Designing a minibinder against Protein yippee-like

The target is Protein yippee-like, from Mesangiospermae.

Target sequence: MAEGAVGPRLYCCFKCRNLVSCHDDIVSKTFRANNGRAILFSHAMNIILGPKEDRQLITGVHTIADVYCSDCGELLGWKYWKAYEESQKYKEGKIVLENFKIVKENW

Starting binder sequence: GLRELVRRFREFVRRGGYTPEEAAIFERRLEEVIAELRAEGVDLSQPSPELDQALDAAYGEAVEEVRRRRAAQ

Predicted complex (target, then binder):
Amino acid sequence: MAEGAVGPRLYCCFKCRNLVSCHDDIVSKTFRANNGRAILFSHAMNIILGPKEDRQLITGVHTIADVYCSDCGELLGWKYWKAYEESQKYKEGKIVLENFKIVKENW
Amino acid sequence: GLRELVRRFREFVRRGGYTPEEAAIFERRLEEVIAELRAEGVDLSQPSPELDQALDAAYGEAVEEVRRRRAAQ
Repeated sequence: MAEGAVGPRLYCCFKCRNLVSCHDDIVSKTFRANNGRAILFSHAMNIILGPKEDRQLITGVHTIADVYCSDCGELLGWKYWKAYEESQKYKEGKIVLENFKIVKENW
Repeated sequence: GLRELVRRFREFVRRGGYTPEEAAIFERRLEEVIAELRAEGVDLSQPSPELDQALDAAYGEAVEEVRRRRAAQ
């Protein structure tokens, strides 16, 4: 590997290694999910969205869709379509990927 | 802030129709998450996205634990 060669730091599906996001798109590394920690990303690629559903969270109603890997169909996390409380609107349009569902590439 | 989130968490549990044993699972997870946040140095005296999201996740974690226990019967 050439010294000084720097590419984007990538996140890939843990199961099939499909590229799903990158380090530069991280919004918050301190998210949590039902099975451990998670990362909120501003963008993800090579994903398929499930149906939009309204869910009542402690922090109010959110419209959410599950996020699947486009190559292998593995459930990776969820997307926030809408957040109804003002304090939660920073999540809108963003994707949560669970830490144990993604692996780092090119780090 | 934390006081409001805890109040909502407990209200969700109360409305959820859980047995006393199941409700204890929620209460224990709530206490554990607060202790974890404190150990990580999160300022619990101020509203924050980290605190908000931790409480949302704690509730979901406890729901999943209750579901696992019910399925094991």

Every structure and every effect on binding described here is computed by a predictive model, and none is measured.

1. What happens when the starting binder receives the swaps L5I in helix 1 and Y59M in helix 3? Predicted affinity decreases, so the start remains the reference, the best design so far on which each trial builds. Ile5 rests against target Ile58, which Leu5 only grazes, and Met59 replaces Tyr59 against the same residue. Binder Glu64 loses touch with target Asn34, but neither swap can be singled out as the cause.

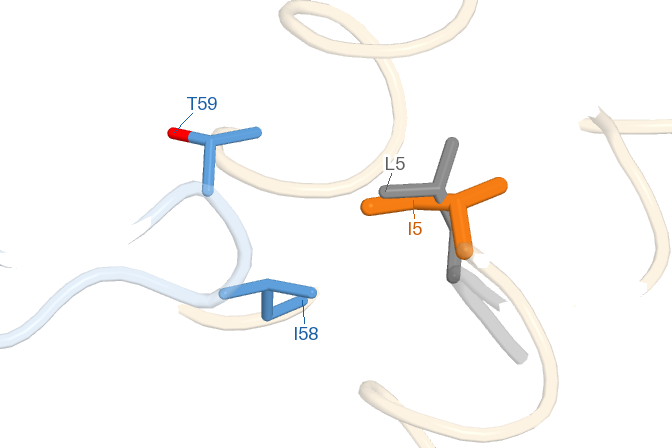
L5I beside target Ile58 and Thr59, with the old side chain in gray, the new one in orange and target residues in blue. Here and below, any dashes link polar atoms that lie close in one sampled model; some don't hold up in repeat predictions, and the text doesn't count them.

2. How does E61L in helix 3 fare? It is expected to reduce affinity greatly. Leu61 lies against target Asn34 as Glu61 does, but binder Glu64 loses its contact there. A hydrophobic side chain may be a poor partner for this polar patch.

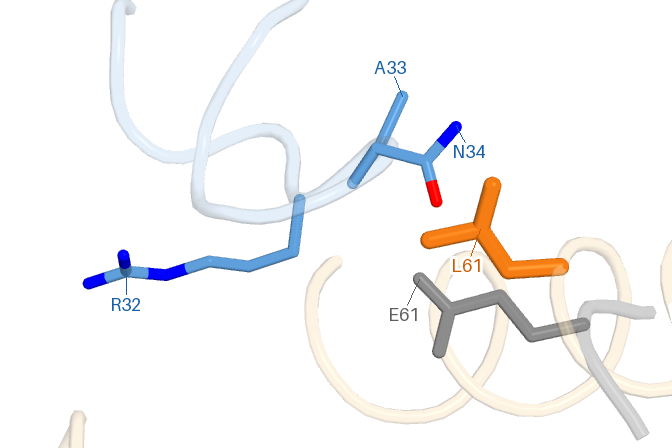
E61L with target Arg32, Ala33 and Asn34.

3. What follows from pairing E40R in helix 2 with D56E in helix 3? The predicted effect is strongly negative, and the binder cannot be placed reliably. In the reference, Glu40 forms salt bridges with target Arg32 and Arg37, while Asp56 hydrogen-bonds to the target backbone at Ile58 and Thr59 and pairs with Lys91. Charge reversal could disrupt the first site, and a longer side chain the second.

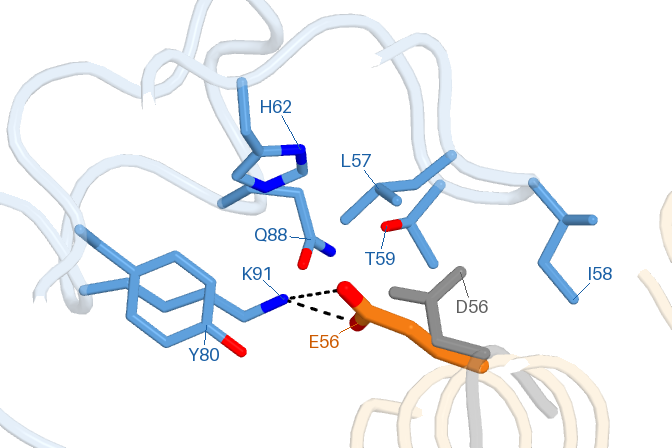
D56E among target residues including Leu57, Ile58, Thr59 and Lys91.

4. Do R8K in helix 1 and L37R in helix 2 help or hurt? The variant is expected to be a much weaker binder. Arg8 hydrogen-bonds to the backbone of target Ile58 and pairs with Glu85, whereas Lys8 merely brushes Ile58. The binder's new Arg37 bonds to the backbone of target Thr30 but sits near the target's own Arg37, a likely source of repulsion. Binder Glu40 also loses its bridge to target Arg32.

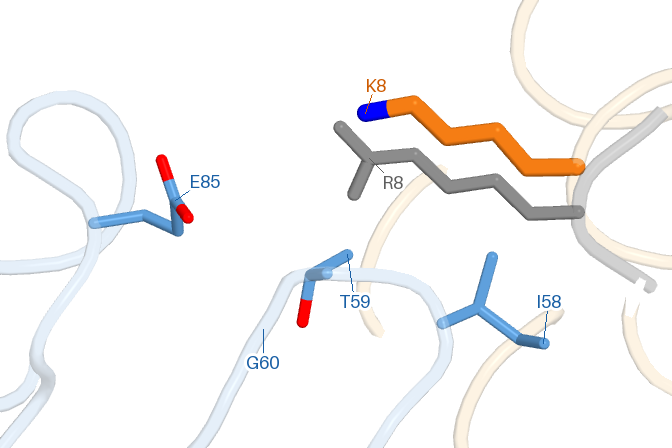
R8K with target Ile58, Thr59, Gly60 and Glu85.

5. What is the effect of L5Q with E61H? Together they are predicted to be deleterious. Gln5 gives up the light contact of Leu5 with target Ile58 and Thr59, while His61 stays against target Asn34 and adds a hydrogen bond to its backbone. Losing a hydrophobic side chain might outweigh that bond, though the contacts do not settle it.

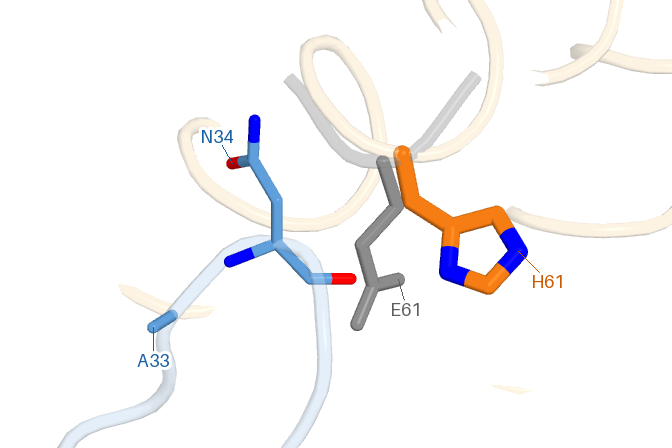
E61H beside target Ala33 and Asn34.

6. What if E61H comes with A54D, also in helix 3? Predicted affinity decreases sharply, and no dependable complex emerges. Ala54 only skims target Arg32 in the reference. An acid there might seem a natural partner, but the larger drop than in trial 5 hints that aspartate fits poorly.

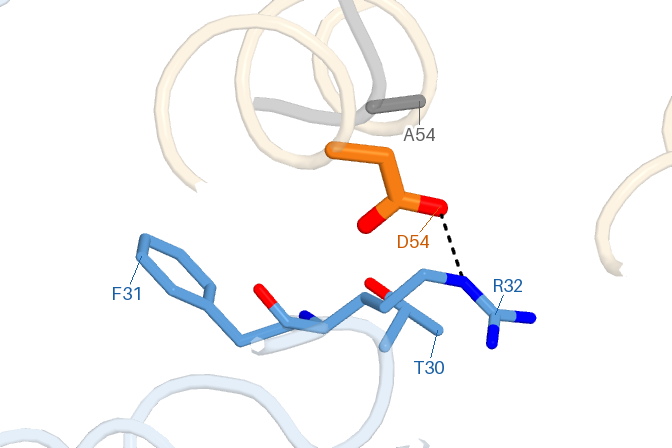
A54D near target Thr30, Phe31 and Arg32.

7. What does D52K in helix 3 do alone? It is predicted to be highly deleterious, leaving the binding mode uncertain. Asp52 sits against target Thr59 and hydrogen-bonds to Gln88. Lysine is longer, cannot accept a hydrogen bond when charged, and may be repelled by target Lys91, any of which could explain the loss.

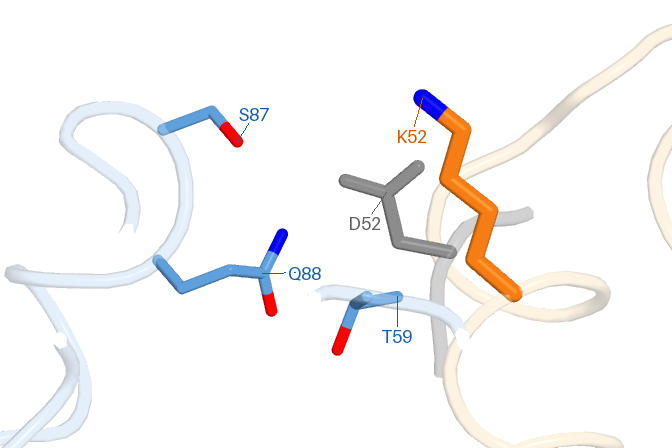
D52K with target Thr59, Ser87 and Gln88.

8. How do L5W and Y59M perform together? They are expected to reduce affinity severely, and the model finds no convincing placement. Only binder position 5 differs from trial 1, so tryptophan does worse than isoleucine alongside Met59. Its ring may be too bulky for the space beside target Ile58 and Thr59.

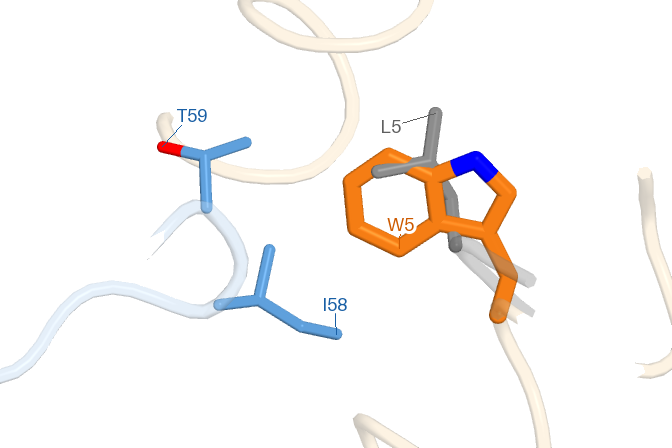
L5W beside target Ile58 and Thr59.

9. What comes of V6A in helix 1 with G60D in helix 3? Predicted affinity increases, and both swaps enter the reference. Gly60 hardly reaches target Asn34, whereas Asp60 forms a salt bridge with target Arg55, although binder Glu61 loosens from Asn34. Neither Val6 nor Ala6 has a lasting target contact, so the bridge is a plausible explanation, but neither swap is tested alone.

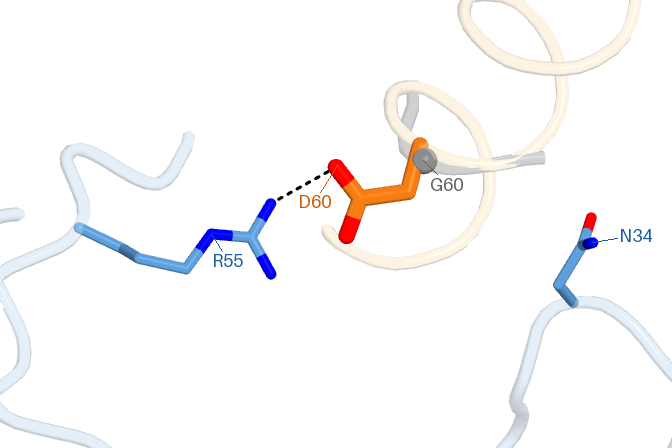
G60D with target Asn34 and Arg55.

10. How does this reference respond to E61Q? The swap is expected to enhance affinity and is carried forward. Where Glu61 only grazes target Asn34, Gln61 settles against it and hydrogen-bonds to the backbone of target Ala33. Binder Ala54 also closes onto target Arg32. An amide can donate a hydrogen bond where a carboxylate cannot, which probably suits this stretch of backbone.

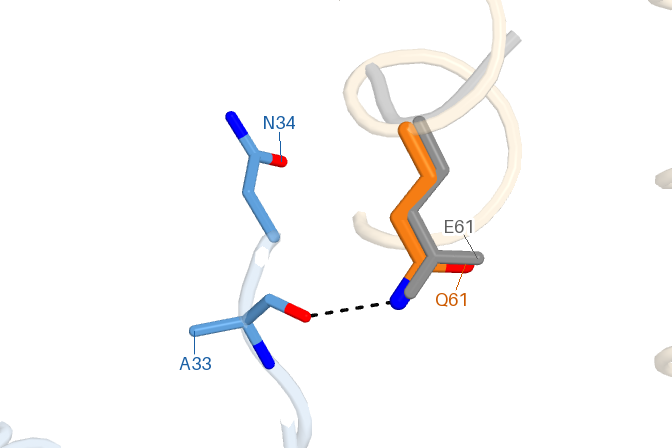
E61Q beside target Ala33 and Asn34.

11. What do E40Y and D52H do in combination? The predicted effect is strongly negative. Tyr40 touches and hydrogen-bonds to target Arg37 but cannot make the salt bridges of Glu40. His52 keeps the contacts of Asp52 with target Thr59 and Gln88, yet binder Asp56 loses its bridge to target Lys91. Hydrogen bonding alone seems not to make up for the lost negative charge.

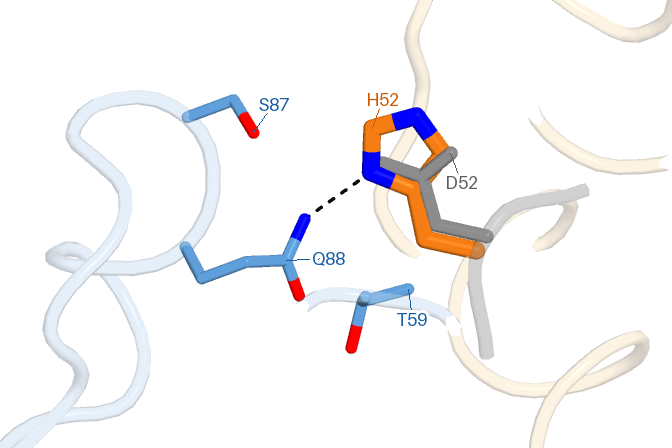
D52H with target Thr59, Ser87 and Gln88.

12. Where do E40L and Q61R leave the design? It is expected to be a far weaker binder. Leu40 trades the salt bridges to target Arg32 and Arg37 for faint contact. Arg61 preserves the contacts of Gln61 and adds a bond to the backbone of target Gly36. Removing an acid and adding a base near the target's arginines probably costs more than that bond returns.

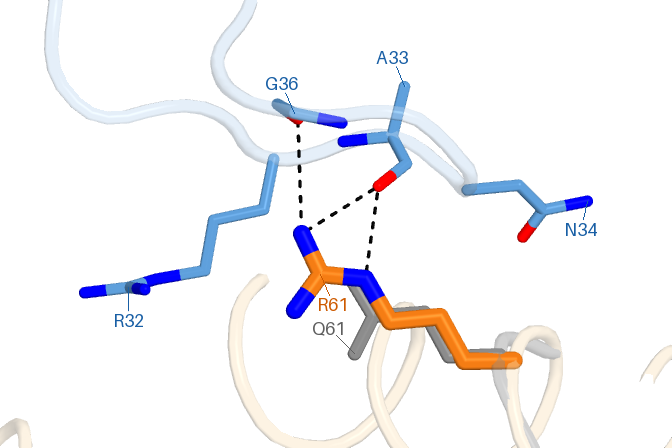
Q61R with target Arg32, Ala33, Asn34 and Gly36.

13. What results from F12S in helix 1 together with D60H? Predicted affinity decreases. Phe12 covers target Gln56, Leu57 and Ile58, while the small Ser12 scarcely reaches Ile58. His60 lies against target Arg55 without the salt bridge of Asp60. Either the lost hydrophobic cover or the lost charge pair could be responsible.

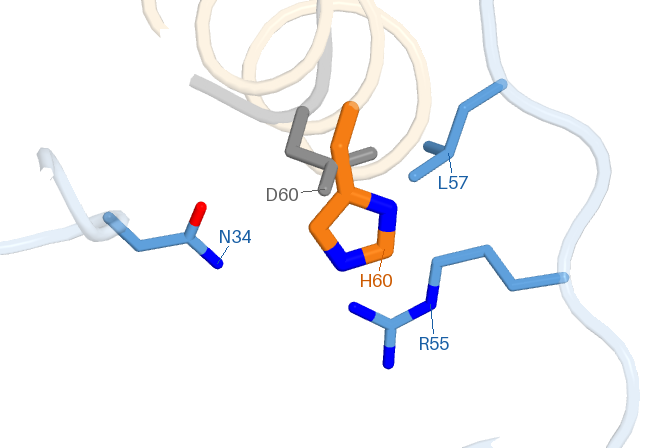
D60H near target Asn34, Arg55 and Leu57.

14. How does E40S fare with Q53R in helix 3? The pair is predicted to be very deleterious, with no trustworthy bound structure. In the reference, Gln53 rests on target Phe31 and Arg32 and bonds to the Arg32 backbone. Putting a positive charge there while removing binder Glu40 plausibly turns attraction to Arg32 into repulsion.

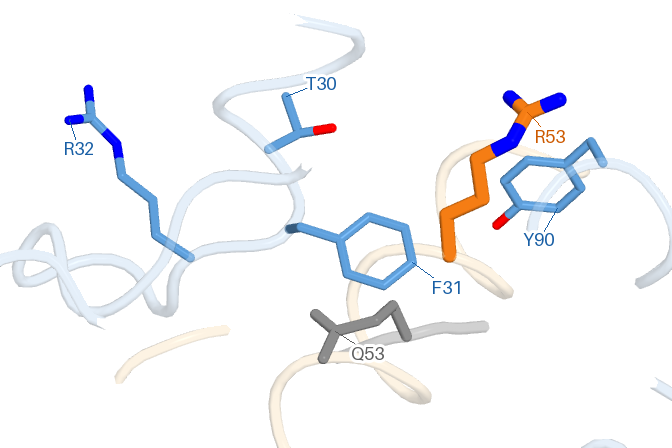
Q53R with target Thr30, Phe31, Arg32 and Tyr90.

15. What is the outcome of R29I in helix 2 plus A57V in helix 3? Predicted affinity decreases steeply. Replacing Arg29 removes a positive charge near target Arg32, but the binder docks differently, with Ile29 brushing target Arg37. Val57 meets target Ala38 and Leu40, whereas Ala57 lies on Arg32. The branched valine may not fit the original arrangement, though its role is not isolated.

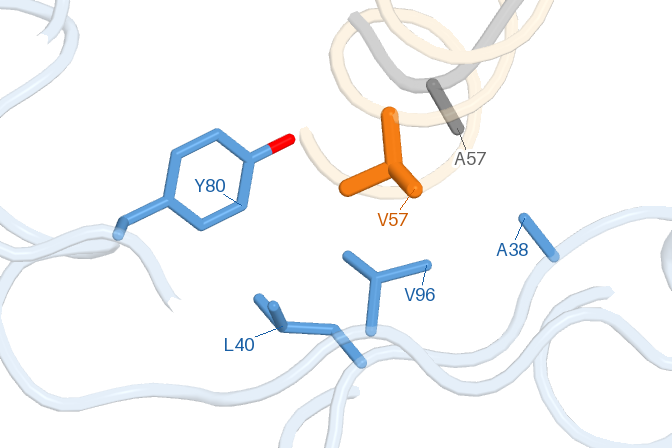
A57V, with the old binder laid onto the new pose, near target Ala38, Leu40, Tyr80 and Val96.

16. What does E64L in helix 3 change? It is expected to reduce affinity greatly, and the binder's position becomes uncertain. Glu64 makes only glancing contact with target Asn34 in the reference, so direct contacts do not explain an effect this large.

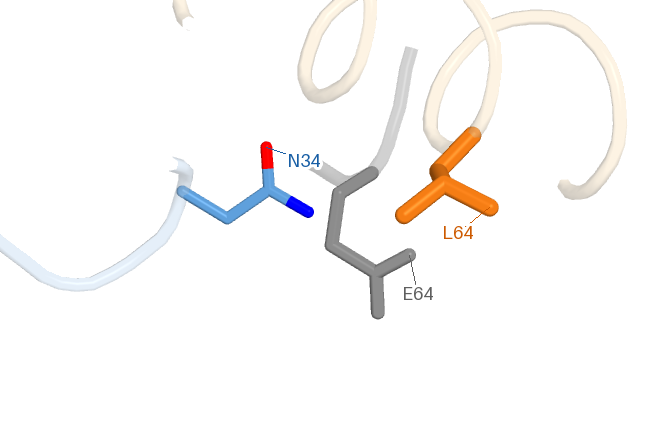
E64L beside target Asn34.

17. Do V33M in helix 2 and D52E raise or lower predicted affinity? It decreases substantially. The binder shifts, Met33 loses the slight contact of Val33 with target Arg32, and Glu52 fails to hold target Thr59 and Gln88. The bridges from binder Arg8 to target Glu85 and binder Asp56 to target Lys91 also disappear. Length may matter as well as charge at position 52, although Met33 could contribute.

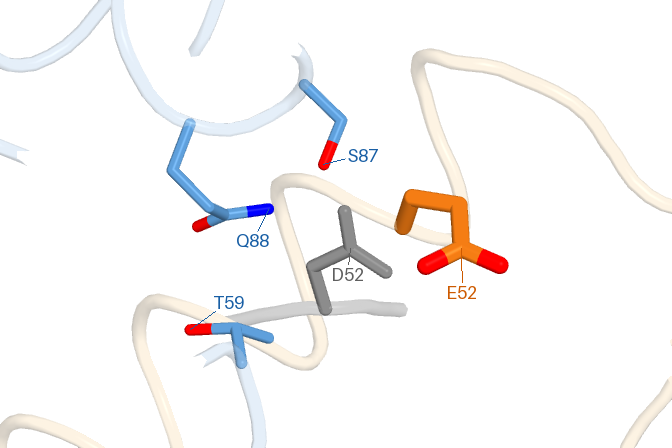
D52E with target Thr59, Ser87 and Gln88.

18. What happens with D56E and D60A? The predicted effect is heavily negative. Glu56 still bonds to target Thr59 and pairs with Lys91, but lacks the bonds that Asp56 makes to the backbone of Ile58 and Thr59, perhaps because it is too long. Ala60 cannot bridge to target Arg55, and binder Tyr59 comes away from Ile58. Both swaps may contribute.

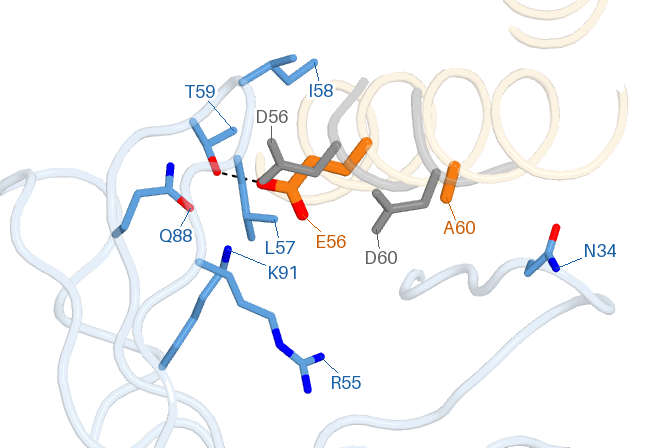
D56E and D60A among target residues including Arg55, Ile58, Thr59 and Lys91.

The best design overall comes from trial 10 and carries V6A, G60D and E61Q. It is expected to be a much stronger binder than the start, and its interface is modelled with confidence.

Final binder sequence: GLRELARRFREFVRRGGYTPEEAAIFERRLEEVIAELRAEGVDLSQPSPELDQALDAAYDQAVEEVRRRRAAQ

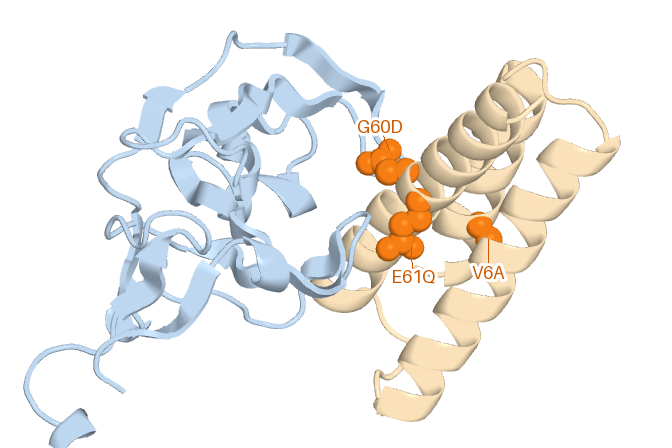
The final complex, with the target in pale blue, the binder in pale orange and the side chains that differ from the start as orange spheres.

The predictions favor a binder that meets this target's basic residues with acids: Glu36 and Glu40 for target Arg32, Glu40 also for Arg37, Asp56 for Lys91 and Asp60 for Arg55. Short aspartates appear best at binder positions 52 and 56, bonding respectively to target Gln88 and to the backbone of Ile58 and Thr59. Neutral amides, binder Gln53 and Gln61, suit the target backbone at Arg32 and Ala33. Around target Ile58, the favored design keeps the aromatic Phe9, Phe12 and Tyr59, with Arg8 also reaching target Glu85.

The predictions disfavor lysine at binder position 52 and leucine at 61 or 64. Less certainly, because the evidence comes from paired swaps, they argue against removing the acid at binder position 40 or 60, lengthening Asp52 or Asp56, enlarging Leu5, Ala54 or Ala57, and adding positive charge near the target's arginines.